The target was a transcriptional regulator of the TetR family.

Target sequence: MGRPPGFDKDKVIQAVERQFRRSGYAGTSVDDIAKAGGLGRGSLYAAFGDKSKLYLRTLGAYCDRNEAAWAAVLEGPDGTALERLHAYLVKSARVVHDDPDRLGCMVTGFVVEGVDHDPQASARVRQALMRIEGSLTGCVQAAQRHGDLDPEADATGISQLLMAINRGMEVLAKGGLDAVALQRVADQAFEGLPLTARARSQQASRPVVSDAS

Starting nanobody, numbered sequentially along the chain: QVQLQESGGGLVMTGGSLRLSCAVSGRAVFINSMAWFRQAPGKEREFVSGMFLALGRTYSADSVKDRFTISRDKTKNTVYLQMNSLKPEDTAVYYCAALDYDGAFNIDDPSRYNYWGQGTQVTVSS

Here is the predicted structure of the unmutated complex.
Amino acid sequence: MGRPPGFDKDKVIQAVERQFRRSGYAGTSVDDIAKAGGLGRGSLYAAFGDKSKLYLRTLGAYCDRNEAAWAAVLEGPDGTALERLHAYLVKSARVVHDDPDRLGCMVTGFVVEGVDHDPQASARVRQALMRIEGSLTGCVQAAQRHGDLDPEADATGISQLLMAINRGMEVLAKGGLDAVALQRVADQAFEGLPLTARARSQQASRPVVSDAS
Amino acid sequence: QVQLQESGGGLVMTGGSLRLSCAVSGRAVFINSMAWFRQAPGKEREFVSGMFLALGRTYSADSVKDRFTISRDKTKNTVYLQMNSLKPEDTAVYYCAALDYDGAFNIDDPSRYNYWGQGTQVTVSS
């Protein structure tokens, strides 16, 4: 008969994550963390260390999920790469639906707060951004190989533009921009991609066939 | 939730035509793709034809791509499968399926689809 753990560390990390997303690192007190996690200060320090270590662990878990979620959208066969780039933009615009409390992305929040002196947190955020950019670049290149995007276009530049647009949407959503406006951003960003003539001719569904017989 | 209703199935002679319809209702704002699958008795459910809704691009199984056409009527929120030159081996229950943007983008993999209709029987007689 095994002994149960005293508390579920993963559930505590998720609760504290919401607090850090709401108030940032600097704006979250140790008392806020203890309340969010449902623990006393002593238990919190014993399990996780100080505020800085807890933030880093929370940030790491968030980055892991965020990277995996975007990889699931962007990675796939060459033949659907254009649809996956479109989905990246549409899913980015859904942030108002997926984050109704407007807490914001923890990665973007870290960058915007700009007061981090912890080299490990900075390195983790840089790694997360590089990994997502890599997934985007791979998807752009897949679309180029399939003949959906201009093979001479700058795949890295396109990927950086798309990532900048995604981060901009997160910021604007937190500032109150609604789902309709965010979808308009996604539509315009997609229209800006260097689609080949073949890809443009394939975009529309066929008309409904009349039952004349 | 998203709800799918198929119609248009029935009995048809070899060489004939049918048009299946799939009406989409409920919360459909972020549906990524829709597809038709079919299942003959004793066989696994197989992909027939699918469409990525936003871009309108279509994909069909090799066995039907010259005979079956998927299309969409945005004004009626309905997806169609036009089936021409029907053969006895096309006899099956045809299912409409939908995949939202939270799912994977494998249009021909039935395990990826979130929402399914009840199916409509197509029987092709000699």
């Amino acid at each position: 008969m095994g002994r149960p753990p005293g508390f579920d560390k993963d559930k505590v990390i998720q609760a504290v994550e919401r607090q850090f997303r709401r108030s940032g690192y600097a704006g979250t007190s140790v008392d806020d963390i203890a309340k969010a996690g449902g623990l006393g200060r002593g238990s919190l320090y014993a399990a996780f260390g100080d505020k800085s270590k807890l933030y880093l662990r929370t940030l790491g878990a968030y980055c892991d999920r965020n990277e995996a979620a975007w990889a699931a959208v962007l990675e796939g066969p060459d033949g659907t790469a254009l649809e996956r780039l479109h989905a990246y933009l549409v899913k980015s615009a859904r942030v108002v639906h997926d984050d109704p409390d407007r807490l914001g992305c923890m990665v973007t929040g870290f960058v915007v707060e700009g007061v981090d002196h912890d080299p490990q947190a900075s390195a983790r955020v840089r790694q997360a951004l590089m990994r997502i950019e890599g997934s985007l670049t791979g998807c752009v290149q897949a679309a180029q190989r399939h003949g959906d995007l201009d093979p001479e276009a700058d795949a890295t530049g396109i990927s950086q533009l798309l990532m900048a647009i995604n981060r901009g949407m997160e910021v604007l959503a937190k500032g109150g921009l609604d789902a309709v406006a965010l979808q308009r951003v996604a539509d315009q960003a997609f229209e800006g991609l260097p689609l080949t003539a073949r890809a443009r001719s394939q975009q529309a569904s066929r008309p409904v066939v009349s039952d004349a017989s | 939730q998203v709800q799918l209703q198929e119609s248009g199935g029935g009995l048809v002679m070899t060489g004939g035509s049918l048009r299946l319809s799939c009406a989409v209702s409920g919360r459909a704002v972020f549906i990524n793709s829709m597809a038709w699958f079919r299942q003959a008795p004793g066989k696994e459910r197989e992909f027939v034809s699918g469409m990525f809704l936003a871009l309108g691009r279509t994909y069909s199984a090799d066995s039907v791509k010259d005979r079956f056409t998927i299309s969409r009527d945005k004004t009626k929120n309905t997806v169609y499968l036009q089936m021409n030159s029907l053969k006895p081996e096309d006899t099956a229950v045809y299912y409409c399926a939908a995949l939202d943007y939270d799912g994977a983008f494998n249009i021909d993999d039935p395990s990826r689809y979130n929402y399914w209709g009840q199916g409509t029987q197509v029987t092709v007689s000699s």

All structures and binding changes described here were predicted by computation, not observed in experiments.

The first variant, L55F/Y101Q, had a looser predicted hold on the target than the starting design, which remained the incumbent. The binder's Leu55, in CDR2, had rested against target Leu82, Glu83, His86 and Phe190, and its Tyr101, in CDR3, against target Ala87 and Val90. The variant could not be placed reliably, so its contacts were unknown. Either crowding at 55 or the loss of a ring at 101 could have been responsible.

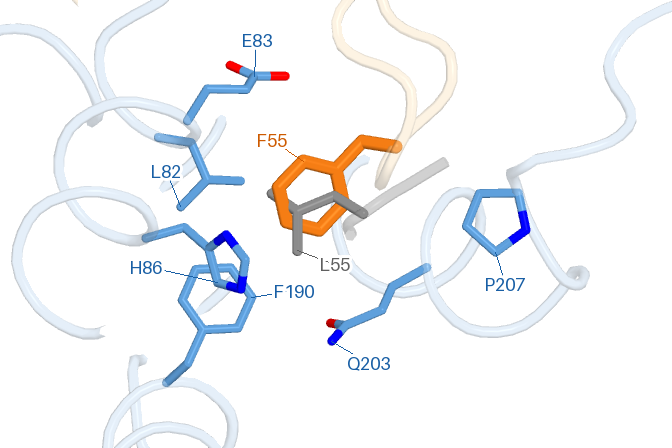
L55F beside target Leu82, Glu83, His86 and Phe190, with the old side chain gray, the new one orange and target residues blue. Dashes in these pictures mark polar contacts in a single prediction; some don't hold up in repeat predictions, and the text doesn't count them.

Following F52H/L55N/G56R, the complex was predicted to be less stable. In CDR2, Phe52 had lain against target Thr80 and Glu83, while Gly56 had only grazed target Ser205. No dependable pose emerged, but making two hydrophobic contact residues polar plausibly cost packing.

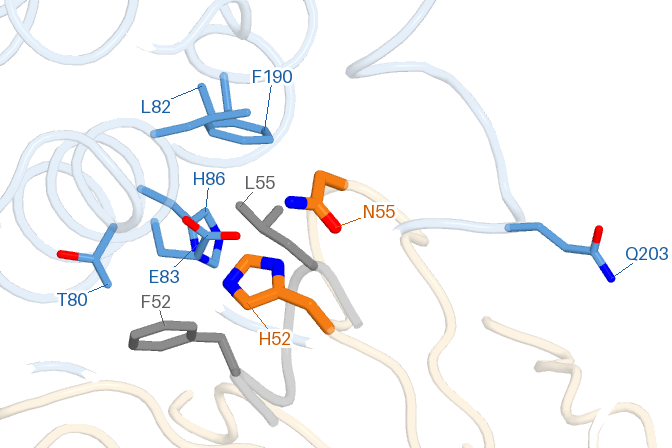
L55N and F52H near target Thr80, Leu82, Glu83, His86 and Phe190.

R57K was expected to make the nanobody a looser binder than the incumbent. Arg57 of CDR2 had formed salt bridges with target Glu83 and Asp148 and a hydrogen bond to target Gln202. The lysine's contacts were uncertain, but since it kept the charge, the loss suggested that arginine's broad guanidinium group was needed to reach several partners at once.

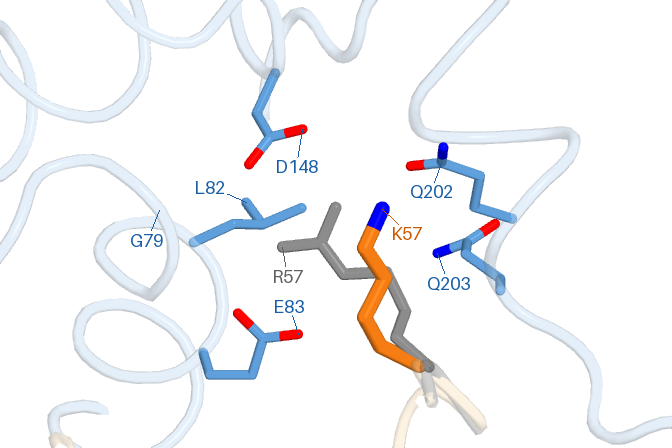
R57K laid onto the earlier pose, near target Glu83, Asp148 and Gln202.

Judged against the incumbent, the Y101F variant's modelled hold was looser. The edit removed only the hydroxyl from the binder ring that had met target Ala87 and Val90. That group apparently mattered, although the old contacts did not explain why and the new ones were unresolved.

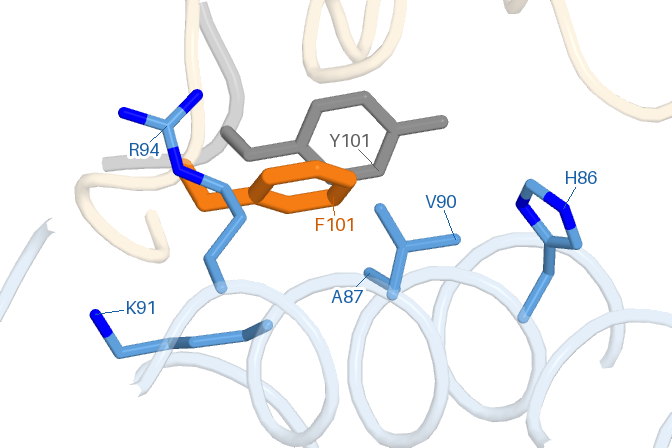
Y101F near target Ala87, Val90 and Arg94.

With D102H, the computed complex was less stable. Asp102 of CDR3 had formed a salt bridge with target Lys91. The variant's placement was uncertain, but a mostly neutral histidine would be a poor substitute in that charge pair.

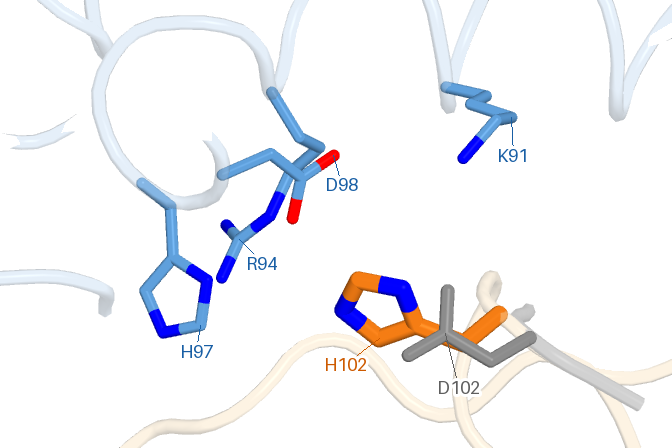
D102H near target Lys91, Arg94 and Asp98.

F52P/F105Y gave a looser binder in the prediction. The binder's Phe52 had covered target Thr80 and Glu83, and Phe105 of CDR3 had leaned on target Val73, Arg84 and Ala87. Proline may have distorted CDR2, or the added hydroxyl may have fitted poorly; there was no trustworthy pose to consult.

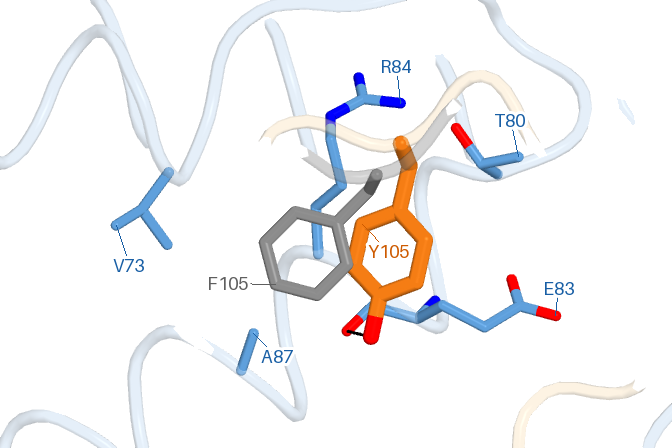
F105Y near target Val73, Arg84 and Ala87.

The F30Y/F52T/D102S variant's predicted grip was looser than the incumbent's. Phe30 of CDR1 had lain along target Arg94. It gained a hydroxyl while the binder lost both its ring at 52 and the charge facing target Lys91. The new contacts could not be assigned, and neither could the blame.

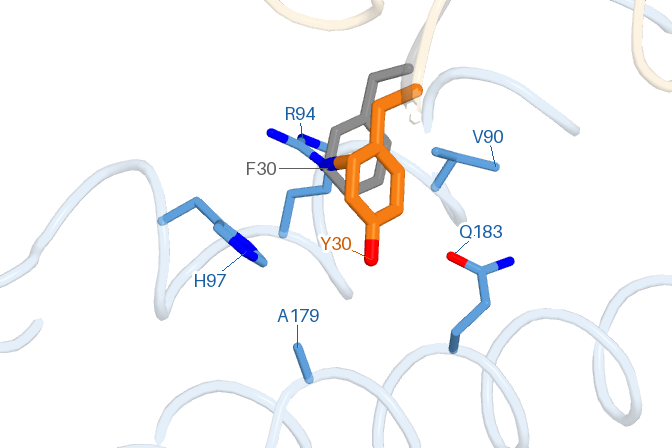
F30Y near target Val90, Arg94 and His97.

Following V29S, the complex was predicted to be more stable, and this variant became the incumbent. Neither valine nor serine at this CDR1 position made a lasting contact with the target, so the contacts did not explain the gain. A small polar residue may simply have suited the loop better.

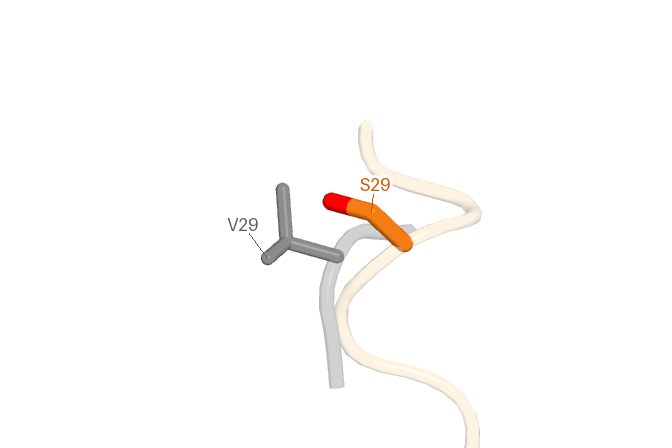
V29S, with no target residue close enough to be drawn.

L55D/G56S/F105L was expected to make a far looser binder than the new incumbent. The binder's Leu55 had sat against target Leu82, Glu83 and Phe190, where aspartate would meet both hydrophobic groups and a like charge. That was a plausible penalty, but the pose was unresolved, and restricting the binder's backbone at 56 or reshaping its contact at 105 could also have contributed.

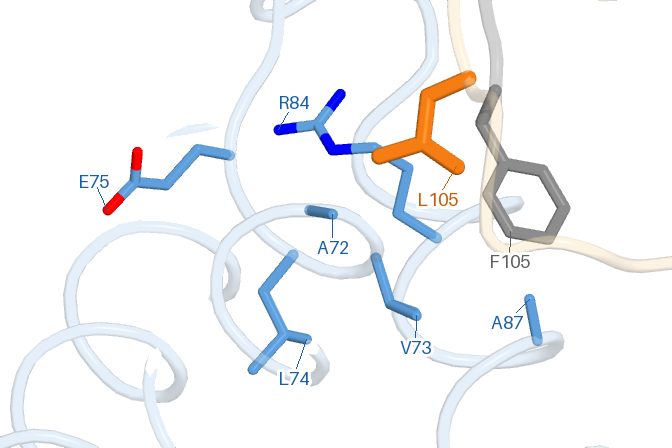
F105L laid onto the earlier pose, near target Val73, Arg84 and Ala87.

Against the incumbent, the L55H/R57I/D102S variant's computed hold was far looser. No reliable placement was found. The edits removed the binder charges that had paired with target Glu83, Asp148 and Lys91, and put a polar ring where leucine had met target Phe190. These losses probably compounded one another.

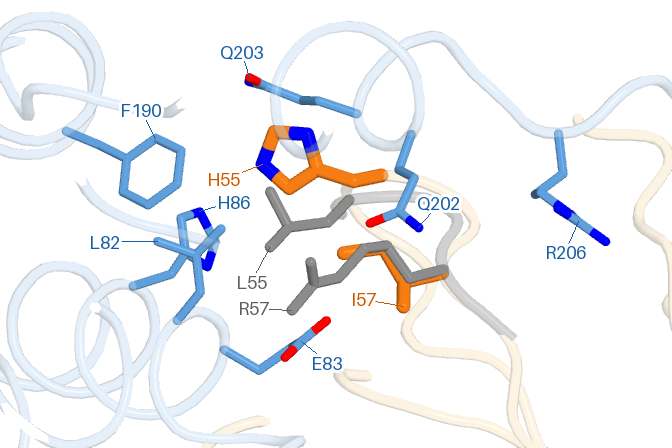
L55H and R57I laid onto the earlier pose, near target Leu82, Glu83, Phe190 and Gln202.

After A104G/F105G, the modelled complex was far more stable, and both edits were carried forward with V29S. The binder's Ala104 had made no steady contact, whereas Gly104 brushed target Ala72, Val73 and Ala87. At binder position 105, the ring's packing gave way to a backbone hydrogen bond with target Thr80, and elsewhere the binder's Tyr59 settled against target Gly79. Two small, flexible glycines may have let CDR3 fit the surface better. A large side chain in contact with the target was thus not necessarily worth keeping.

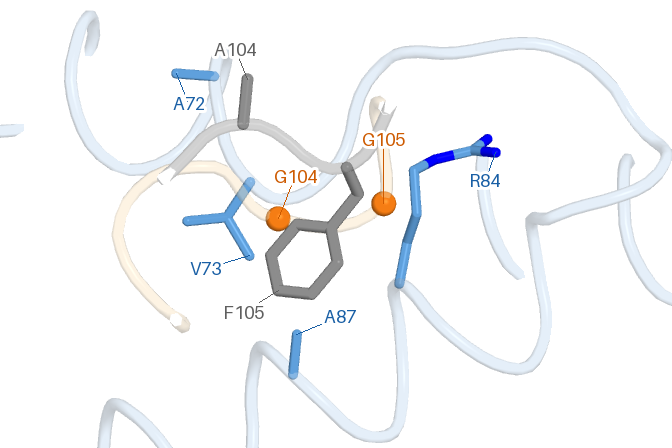
F105G and A104G near target Ala72, Val73, Arg84 and Ala87.

A28T/N32A/F52Y was predicted to make a tighter binder, and all three edits joined the incumbent. Where the binder's Phe52 had met target Thr80 and Glu83, Tyr52 lay against target Glu83 and His86, hydrogen bonding to that histidine and to the backbone of target Ala87. The binder's Leu55 regained target His86, though its Arg57 lost the hydrogen bond to target Gln202. In CDR1, neither Thr28 nor Ala32 kept steady contact, so tyrosine's hydroxyl was the likeliest source of the gain, but it was not tested alone.

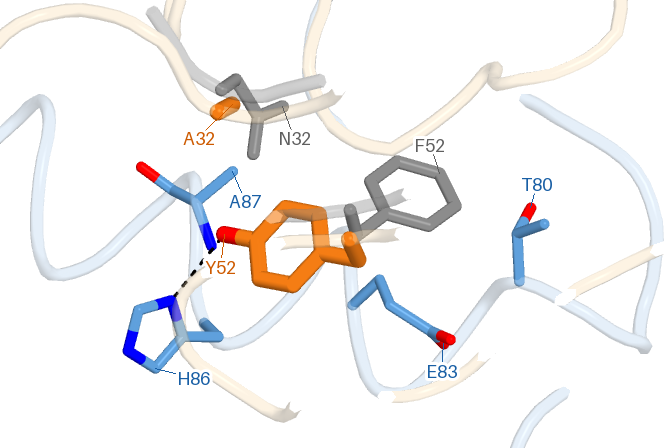
F52Y and N32A with target Thr80, Glu83, His86 and Ala87.

Judged against this incumbent, the Y52L/Y101R/D102T variant's predicted hold was far looser. Its pose was uncertain, but leucine could not make the side-chain hydrogen bonds of the binder's Tyr52, and threonine could not form a salt bridge with target Lys91. Arginine at 101 may also have been repelled by target Arg94, which the old tyrosine had touched.

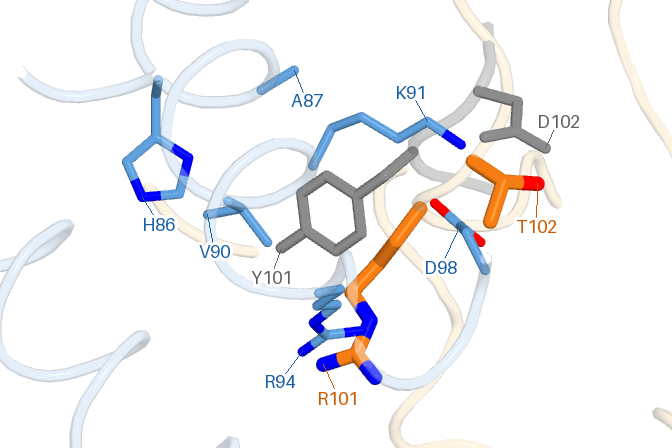
Y101R and D102T laid onto the earlier pose, near target Val90, Lys91 and Arg94.

Following L53P/G56S/Y59F, the computed complex was far less stable. Of these CDR2 residues only Tyr59 had engaged the target, lying against its Thr80 and Glu83 and hydrogen bonding to its Gly79 backbone. With no credible new pose, the missing hydroxyl and a loop strained by proline or serine both remained possible causes.

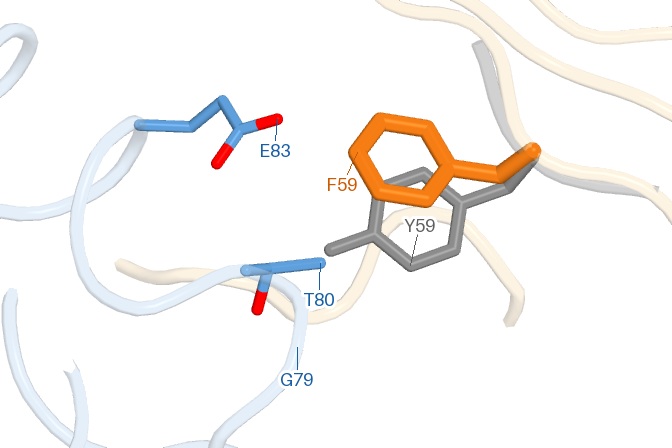
Y59F laid onto the earlier pose, near target Gly79, Thr80 and Glu83.

S33A/N106F yielded a far looser binder in the model. Asn106 of CDR3 had hydrogen bonded to the backbone of target Glu75; phenylalanine instead lay across the target's Glu75, Gly76 and Pro77 loop. The binder's Arg112 gained a salt bridge with target Glu75, but its Tyr52 lost hold of target His86 and Ala87, apparently a poor exchange. Binder position 33 made no steady contact before or after, though it could have acted indirectly.

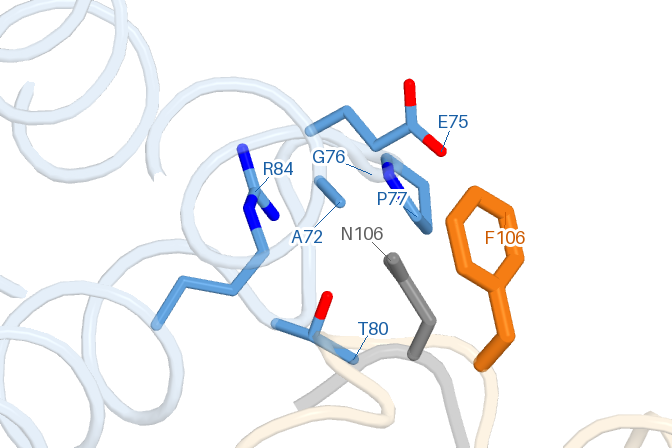
N106F near target Glu75, Gly76 and Pro77.

The F30D/G103T/N106F variant's expected hold was far looser than the incumbent's. The binder's Phe30 had rested on target Arg94 and His97, a broad contact that aspartate seemed unlikely to replace despite its complementary charge. The variant could not be placed with confidence, and added bulk at the binder's Gly103 and Asn106 may have mattered as much.

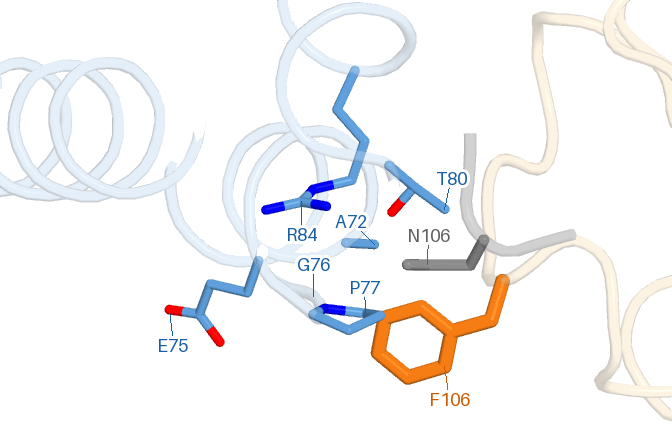
N106F with target Ala72, Glu75, Gly76 and Pro77.

With G103T alone, the predicted complex was far less stable. Gly103 of CDR3 had skimmed target Ala72; threonine skimmed target Val73, and the pose shifted. The binder gained some contacts, including hydrogen bonds to target Gln202 and Lys91, but its Ser29 and Tyr52 lost hydrogen bonds to target Arg94 and His86, respectively, and its Phe30 left target His97. Glycine's small size or backbone freedom probably helped seat the whole binder.

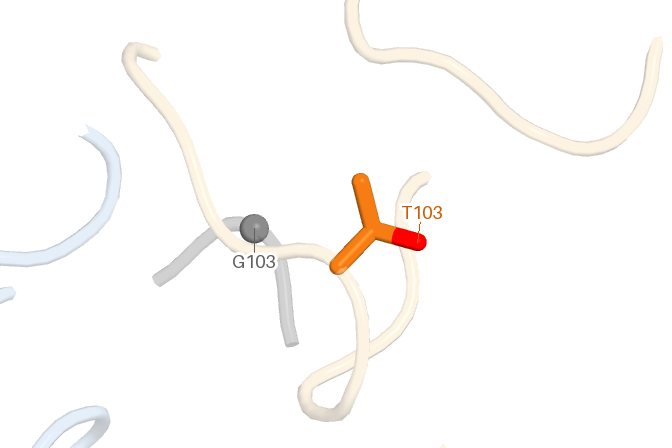
G103T, with the old binder laid onto the new pose and no target residue close enough to be drawn.

G103T/N106F was computed to make a far looser binder than the incumbent. The binder's Thr103 only brushed target Ala72, and its Phe106 again traded a hydrogen bond for packing against the target loop. The pose moved, adding contacts with target Pro207 and Val209 while the binder's Tyr52 lost its bond to target Ala87 and its Tyr101 left target Arg94. New peripheral packing apparently did not repay losses on the helix.

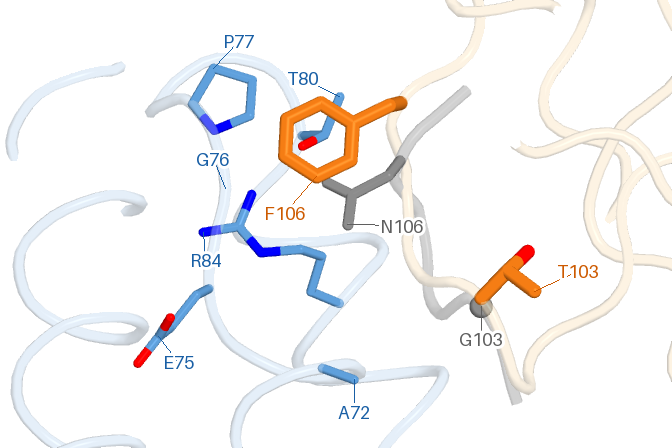
N106F and G103T near target Ala72, Glu75, Gly76 and Pro77.

The best design overall was A28T/V29S/N32A/F52Y/A104G/F105G. It was predicted to bind far better than the start, with moderate confidence in its modelled interface.

Final sequence: QVQLQESGGGLVMTGGSLRLSCAVSGRTSFIASMAWFRQAPGKEREFVSGMYLALGRTYSADSVKDRFTISRDKTKNTVYLQMNSLKPEDTAVYYCAALDYDGGGNIDDPSRYNYWGQGTQVTVSS

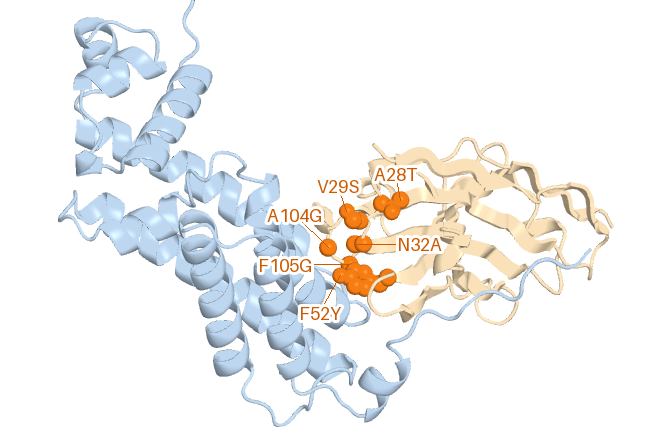
The final complex, with the target pale blue, the binder pale orange and side chains that differ from the start as orange spheres.

The predictions favored a binder anchored along the target helix running from Leu82 to Asp98. In CDR2, they favored tyrosine at 52 to hydrogen bond with target His86 and Ala87, leucine at 55 against target Phe190, arginine at 57 to bridge target Glu83 and Asp148, and tyrosine at 59 to reach the backbone of target Gly79. Farther along the helix, they favored the binder's Tyr101 against target Ala87 and Val90, its Asp102 opposite target Lys91, and its Phe30 on target Arg94 and His97, with serine beside it at 29. In the rest of CDR3 they favored glycines from 103 to 105, followed by asparagine to bond with the backbone of target Glu75.

Single edits argued against lysine at binder position 57, phenylalanine at 101, histidine at 102 and threonine at 103. Combined edits argued, less specifically, against polar residues at 55, proline in CDR2 and phenylalanine at 106. The predictions also disfavored variants that gained contacts elsewhere while giving up hydrogen bonds made by the binder's Tyr52.